The target is a RelE/ParE family toxin from a type II toxin-antitoxin system of Sphingobacteriaceae.

Target sequence: MAQRLIISSAAFDDFDRIIAFNNNRNHSEIYSKKIIKGLFDRFKKLAQNPRLGLRTSQANIYLLIWTDFYIYYKYTDQHSDIIIINVFHQKENI

The binder is a nanobody, numbered sequentially, starting from: QVQLVESGGGLVQSGDSLRLSCTASGRTIITLTLGWYRQAPGKRRELVADIDPLGYTNYADSVKGRFTISRDNTKDTVYLQMNSLKPEDTAVYYCNAYRKSRGEDYWGKGTQVTVSS

In silico complex, binder last:
Amino acid sequence: MAQRLIISSAAFDDFDRIIAFNNNRNHSEIYSKKIIKGLFDRFKKLAQNPRLGLRTSQANIYLLIWTDFYIYYKYTDQHSDIIIINVFHQKENI
Amino acid sequence: QVQLVESGGGLVQSGDSLRLSCTASGRTIITLTLGWYRQAPGKRRELVADIDPLGYTNYADSVKGRFTISRDNTKDTVYLQMNSLKPEDTAVYYCNAYRKSRGEDYWGKGTQVTVSS
């Protein structure tokens, strides 16, 4: 059965922050668009294989590290939904 | 503030194809759901198609198999390929970009599509 991929509102706020930071730093939208496309492609791979991430100390919350980004997501075997909770750049120390 | 500009409308004959384009300015649309709506005289504005940030699409039953929505995030542009056009497709077509969680809802001014029999 196909996994349902859900992006939380908090994750969209993280995308806004990542986009703004890189656009301001680079004076261009080119790199931020590549980052977001890469993240979305990675989320789709998580939907195909939810166990790619590392377990965290919180039940049903996993961490996938992709390039310089930490992707926190929620997954259970019972409901097969993948919920993207947050995305942080490694230098954000959050 | 996002500004949306549609293009590609016009007068065509039944069975023809048209491609609508809508280009955004003011911010990138990469996190927005993009859509095409249409309104014929005397009728309510109706959803034709939308496409979310992940690329998932939804279509009105009346256009399934004939129309295709797509997005090009590098150009901040959404397209509607309209094939096998019918007179009942005649309407003003509006571009929409929205994100529910932030209350963002932007509309273009529309482009007329007229399909003669």

The target's site combines helical residues, including F12, D13, D16, K33 and F40, with strand residues L5 and I7. All structures and binding effects here are computed estimates, untested by experiment. Mutated residues are the binder's, and their contact partners are the target's.

## Mutant 1

In CDR3, Y98 has no steady contact, while R99 touches F12 and forms salt bridges with D13 and D16. What is expected of Y98->L with R99->Q?

Result: Probably diminished binding. Q99 only hydrogen-bonds to D16, so lost charge pairing may contribute.

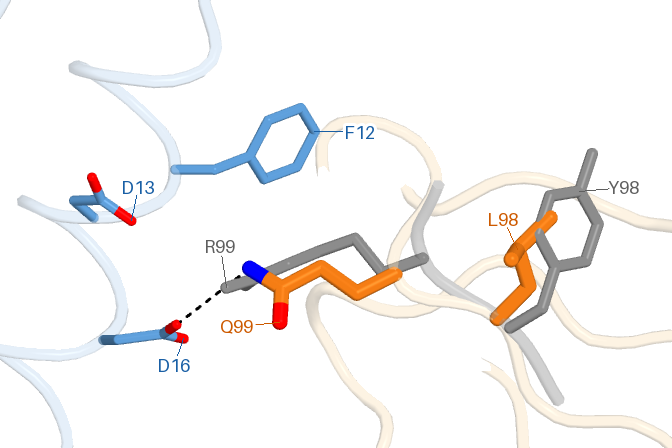
R99->Q and Y98->L near F12, D13 and D16, with old side chains gray, new ones orange and target residues blue. Throughout, dashed lines are the polar contacts of just the one model drawn; the text follows the consensus of the predictions, so the two can differ.

## Mutant 2

CDR2's L54 nestles against L5, I7, F40 and K44. Does L54->K gain or lose affinity?

Result: It loses much predicted affinity. No reliable pose emerges, plausibly because charge suits this greasy patch poorly.

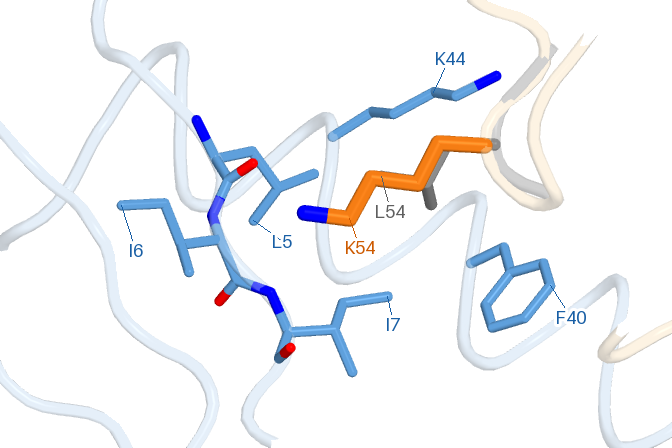
L54->K, overlaid on the parent's pose, near L5, I7, F40 and K44.

## Mutant 3

CDR1's T31 touches F12 and F15; CDR2's Y56 has no steady partner. Is T31->I with Y56->N worth keeping?

Result: Not especially; predicted binding barely changes, and the parent stays. I31 adds I19 while T28 trades I19 for E29, perhaps an even exchange.

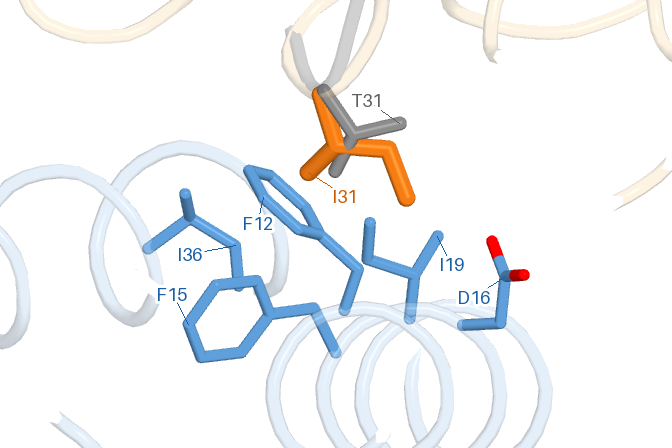
T31->I near F12, F15 and I19.

## Mutant 4

CDR2's G55 has no steady contact, and CDR3's R102 forms a salt bridge with D13. Is binding impaired by G55->E with R102->Q?

Result: No, predicted binding is enhanced, and this becomes the parent. Q102 hydrogen-bonds to D13, E55 finds no steady partner, and T74 loses its backbone bond to K33. These contacts do not explain the gain.

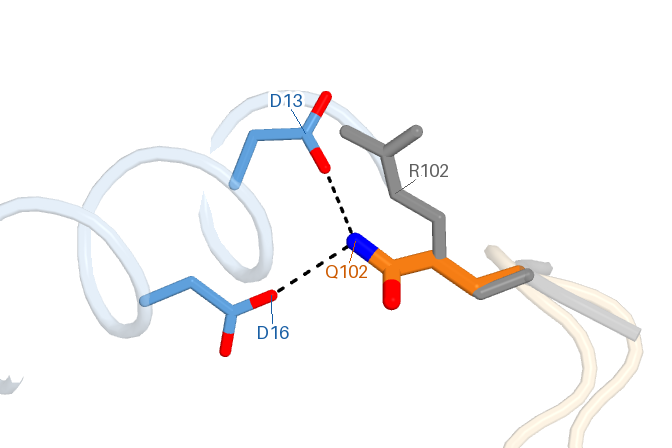
R102->Q near D13 and D16.

## Mutant 5

CDR1's T28 grazes E29 and K33, and CDR3's S101 touches S9. Do T28->W and S101->I make a weaker binder?

Result: Yes, far weaker in prediction. W28 reaches I19, E29, S32 and K33, and I101 keeps S9. However, I30 loses K33, T31 loses F15 and P53 loses F12, suggesting that added bulk displaces the loops.

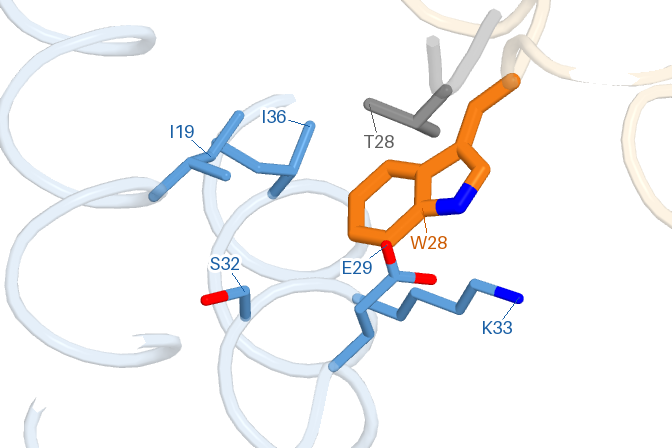
T28->W near I19, E29, S32 and K33.

## Mutant 6

L54 contacts L5, I7 and F40 and makes a backbone hydrogen bond to K44; Y56 brushes L5. Does L54->I with Y56->V tighten or loosen the modelled complex?

Result: It loosens it greatly. I54 loses I7 and the K44 bond, and V56 has no steady contact. Isoleucine's early branching may fit poorly.

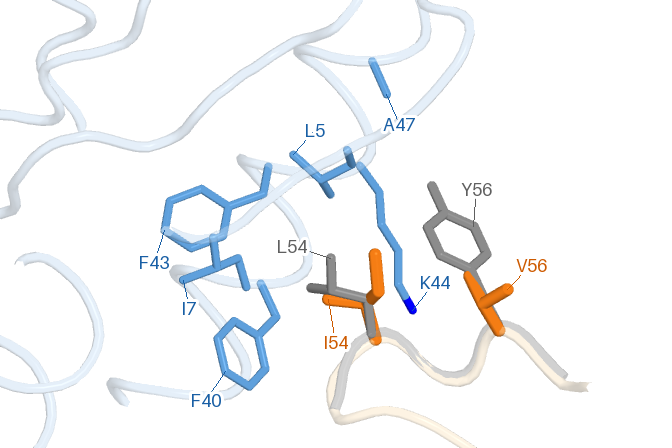
L54->I and Y56->V near L5, I7, F40 and K44.

## Mutant 7

Y56 brushes L5, while R99 touches F12 and pairs with D16. What should Y56->M with R99->Y do?

Result: Probably diminish binding. M56 lacks a partner, and Y99 touches and hydrogen-bonds to D16, perhaps a poor substitute for a salt bridge.

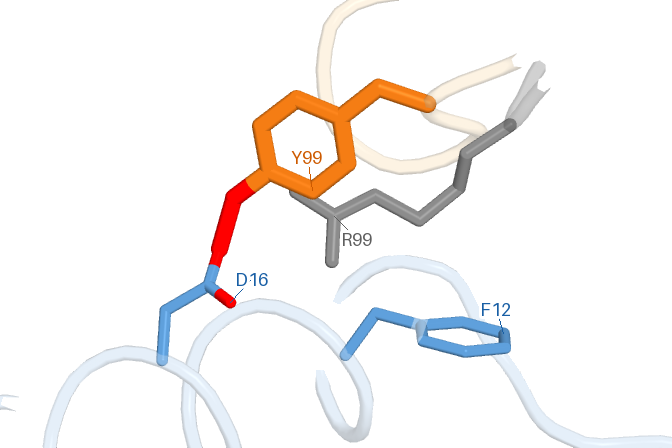
R99->Y near F12 and D16.

## Mutant 8

R99 still engages F12 and D16. Does R99->Q alone gain or lose affinity?

Result: It loses predicted affinity. Q99 hydrogen-bonds to D16 but leaves F12, and Q102 loses D13. Although R27 now pairs with D16, arginine's reach and charge appear valuable at 99 itself.

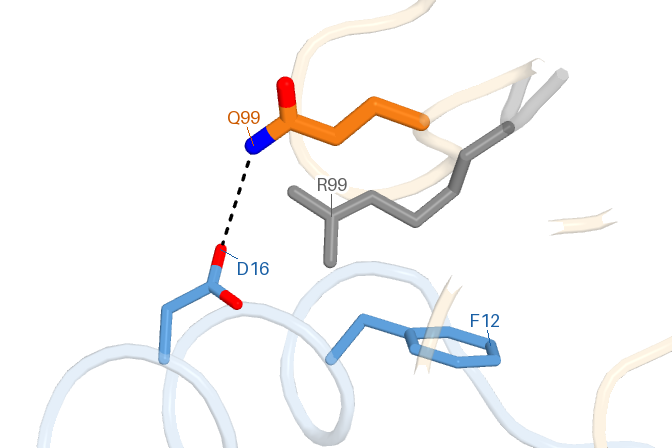
R99->Q near F12 and D16.

## Mutant 9

With Y56 skimming L5 and R99 engaging F12 and D16, is Y56->F plus R99->Q worth adopting?

Result: No, predicted binding declines. F56 has no steady contact and Q99 again only hydrogen-bonds to D16, so losing the arginine could suffice as explanation.

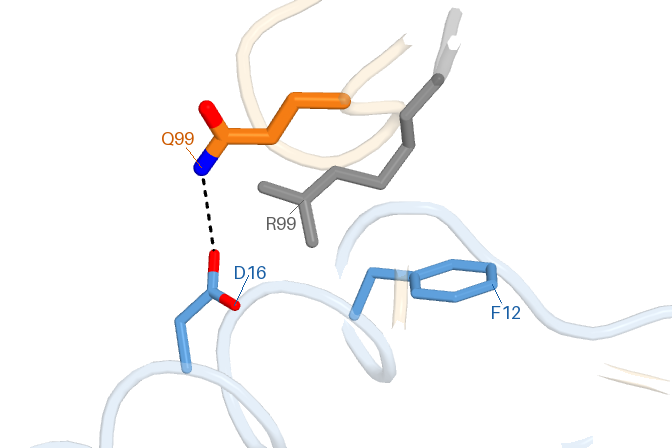
R99->Q beside F12 and D16.

## Mutant 10

CDR2's P53 rests against F12 and F40. Does P53->V impair binding?

Result: No, predicted binding improves, giving a new parent. V53 keeps only F40, while L54 trades I7 for packing against K44. Removing proline's constraint may let the loop settle, though contacts alone leave this unclear.

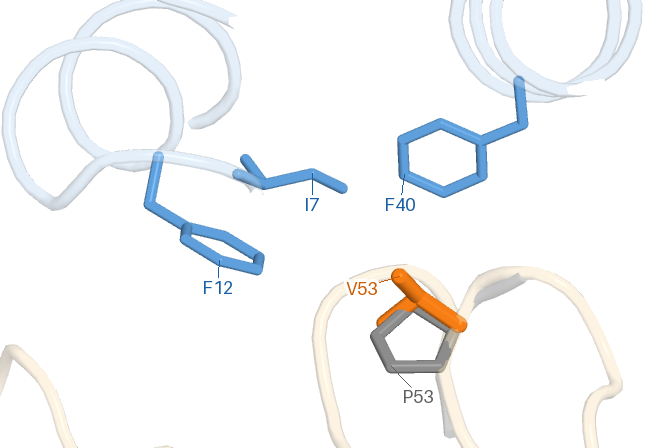
P53->V near I7, F12 and F40.

## Mutant 11

CDR1's I30 lies against K33 and I36. Does I30->L make a weaker binder?

Result: Yes, it is predicted to be weaker. L30 keeps the same partners, so any difference in fit is not evident from the contacts.

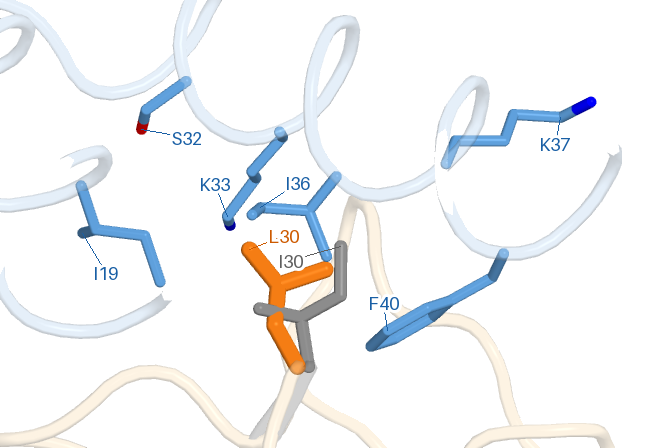
I30->L near K33 and I36.

## Mutant 12

L54 now touches F40, F43 and K44, while Y98 has no steady contact. Does L54->F with Y98->L tighten or loosen the modelled complex?

Result: It tightens it, and both mutations enter the parent. F54 adds L5, I7 and a backbone hydrogen bond to K44, while L98 remains unengaged. The ring plausibly fills the hydrophobic patch better, though neither mutation is tested alone.

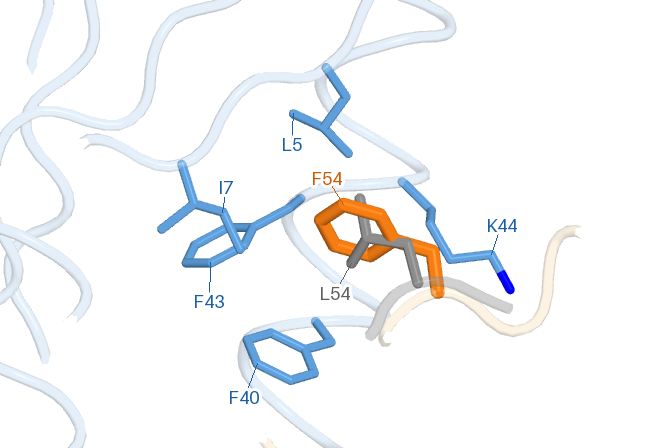
L54->F near L5, I7, F40, F43 and K44.

## Mutant 13

I30 contacts K33 and I36; Q102 touches F12 and hydrogen-bonds to S9 and D13. What is expected of I30->Q with Q102->M?

Result: Probably greatly diminished binding. Q30 keeps I36 and bonds to K33's backbone, but M102 disengages, T31 loses F12 and F54 loses K44. Methionine's inability to replace glutamine's hydrogen bonds may contribute.

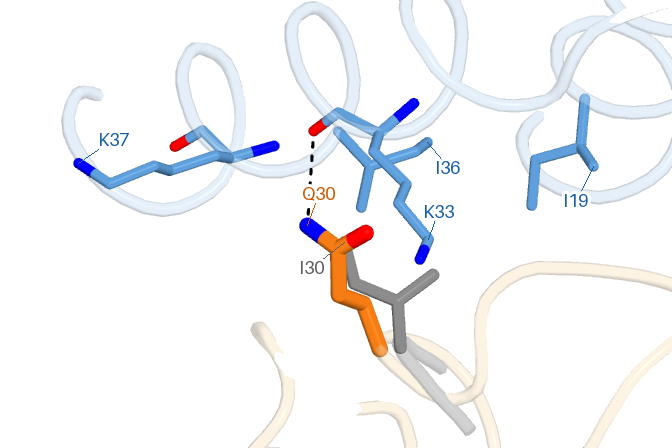
I30->Q near K33 and I36.

## Mutant 14

T31 touches F12 and F15, and F54 occupies the patch around F40. Does T31->M with F54->Y gain or lose affinity?

Result: Predicted affinity drops steeply, with no dependable pose. A longer residue at 31 or a buried hydroxyl at 54 could be responsible.

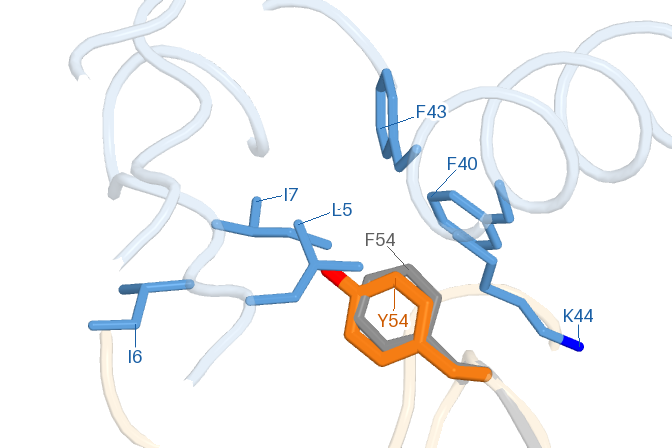
F54->Y, overlaid on the parent's pose, near L5, I7, F40 and F43.

## Mutant 15

T28 lightly brushes I19 and K33, and S101 meets S9. Is T28->R with S101->E worth keeping?

Result: No, predicted binding declines sharply, and the placement is uncertain. Arginine near K33 or glutamate near the acidic helix might be repelled.

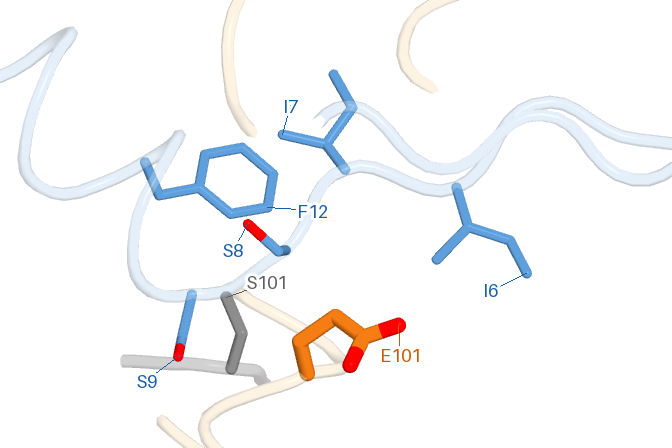
S101->E near S9 and F12.

## Mutant 16

I30 touches K33 and I36, while F54 spans L5, I7, F40, F43 and K44. Is binding impaired by I30->V with F54->H?

Result: Yes, severely in the model, which finds no trustworthy pose. Both mutations reduce hydrophobic surface, a possible cause.

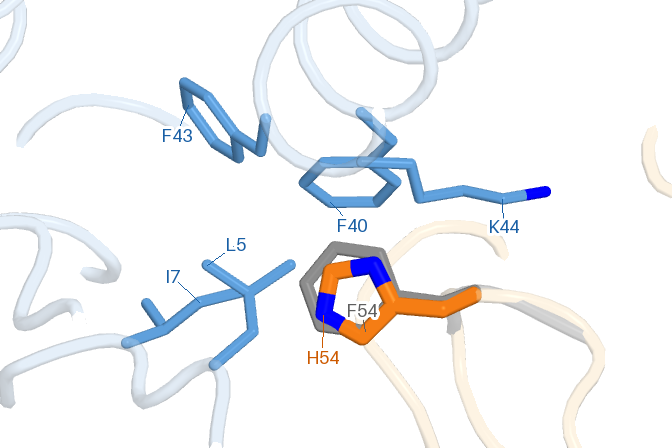
F54->H, overlaid on the parent's pose, near L5, I7, F40 and F43.

## Mutant 17

S101 meets S9, and Q102 engages S9, F12 and D13. Do S101->R and Q102->R make a weaker binder?

Result: Yes, a much weaker one is predicted. R102 forms a salt bridge with D13 but leaves S9 and F12, and R101 has no steady partner. Close fit may matter more here than added charge.

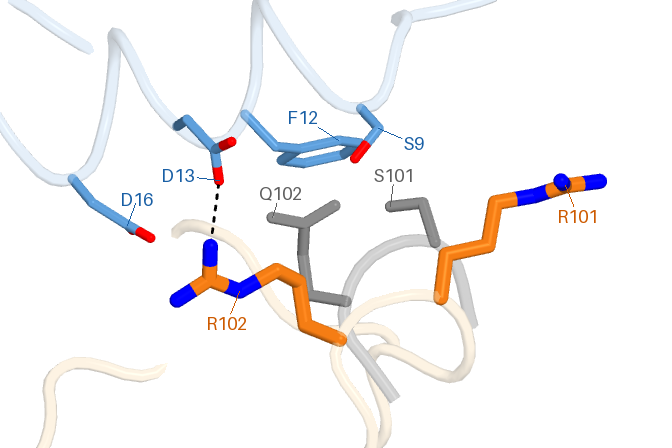
Q102->R and S101->R near S9, F12 and D13.

## Mutant 18

F54 sits among L5, I7, F40, F43 and K44. Does F54->E tighten or loosen the modelled complex?

Result: It loosens it drastically, leaving no credible pose. Despite nearby K44, burying a charge among hydrophobic residues is probably too costly.

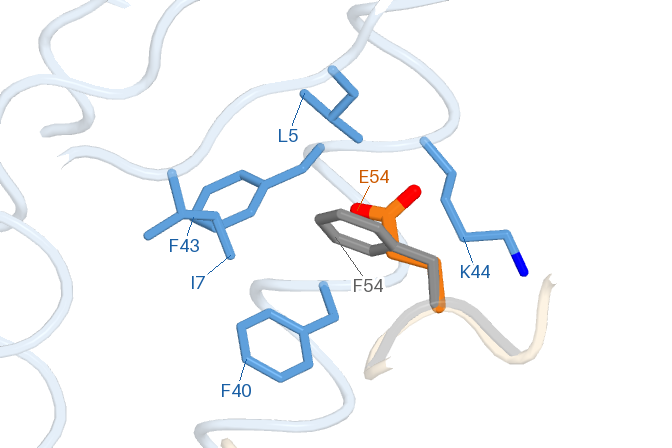
F54->E, overlaid on the parent's pose, near L5, I7, F40 and K44.

## Mutant 19

T31 contacts F12 and F15, and V53 touches F40. What is expected of T31->I with V53->N?

Result: Probably much poorer binding. I31 trades F12 for F40, N53 keeps F40, and the backbone bonds from F54 to K44 and N73 to K33 disappear. Since T31->I appears tolerated in mutant 3, polar N53 or the combination is suspect.

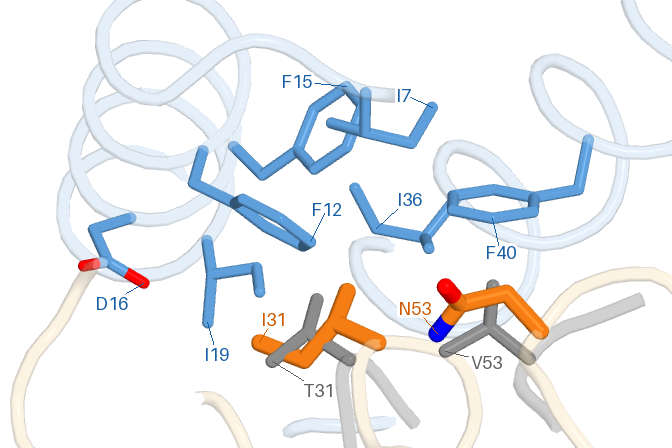
T31->I and V53->N near F12, F15 and F40.

## What the target wants

The best design is mutant 12, carrying P53->V, L54->F, G55->E, Y98->L and R102->Q. It is predicted to bind far better than the start, with a confidently modelled interface.

Final sequence: QVQLVESGGGLVQSGDSLRLSCTASGRTIITLTLGWYRQAPGKRRELVADIDVFEYTNYADSVKGRFTISRDNTKDTVYLQMNSLKPEDTAVYYCNALRKSQGEDYWGKGTQVTVSS

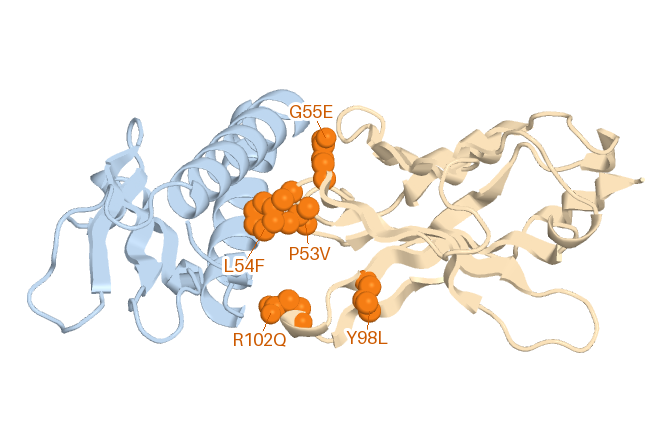
The final complex, with target pale blue, binder pale orange and side chains that differ from the start as orange spheres.

The predictions favor a hydrophobic CDR2, with phenylalanine at 54 against the target's L5, I7, F40, F43 and K44, and valine at 53 beside F40. In CDR1, they favor isoleucine at 30 against K33 and I36, and a modest side chain such as threonine at 31 against F12 and F15. In CDR3, they favor arginine at 99 for F12 and D16, a small serine at 101 by S9, and glutamine at 102 for S9, F12 and D13. Framework N73 and D76 hold the target's K33 through a backbone hydrogen bond and a salt bridge.

The predictions argue against charge at 54, leucine at 30 and losing R99. More tentatively, because the evidence comes from paired mutations, they disfavor polar rings at 54, asparagine at 53 and bulky or charged residues at 28 and 101.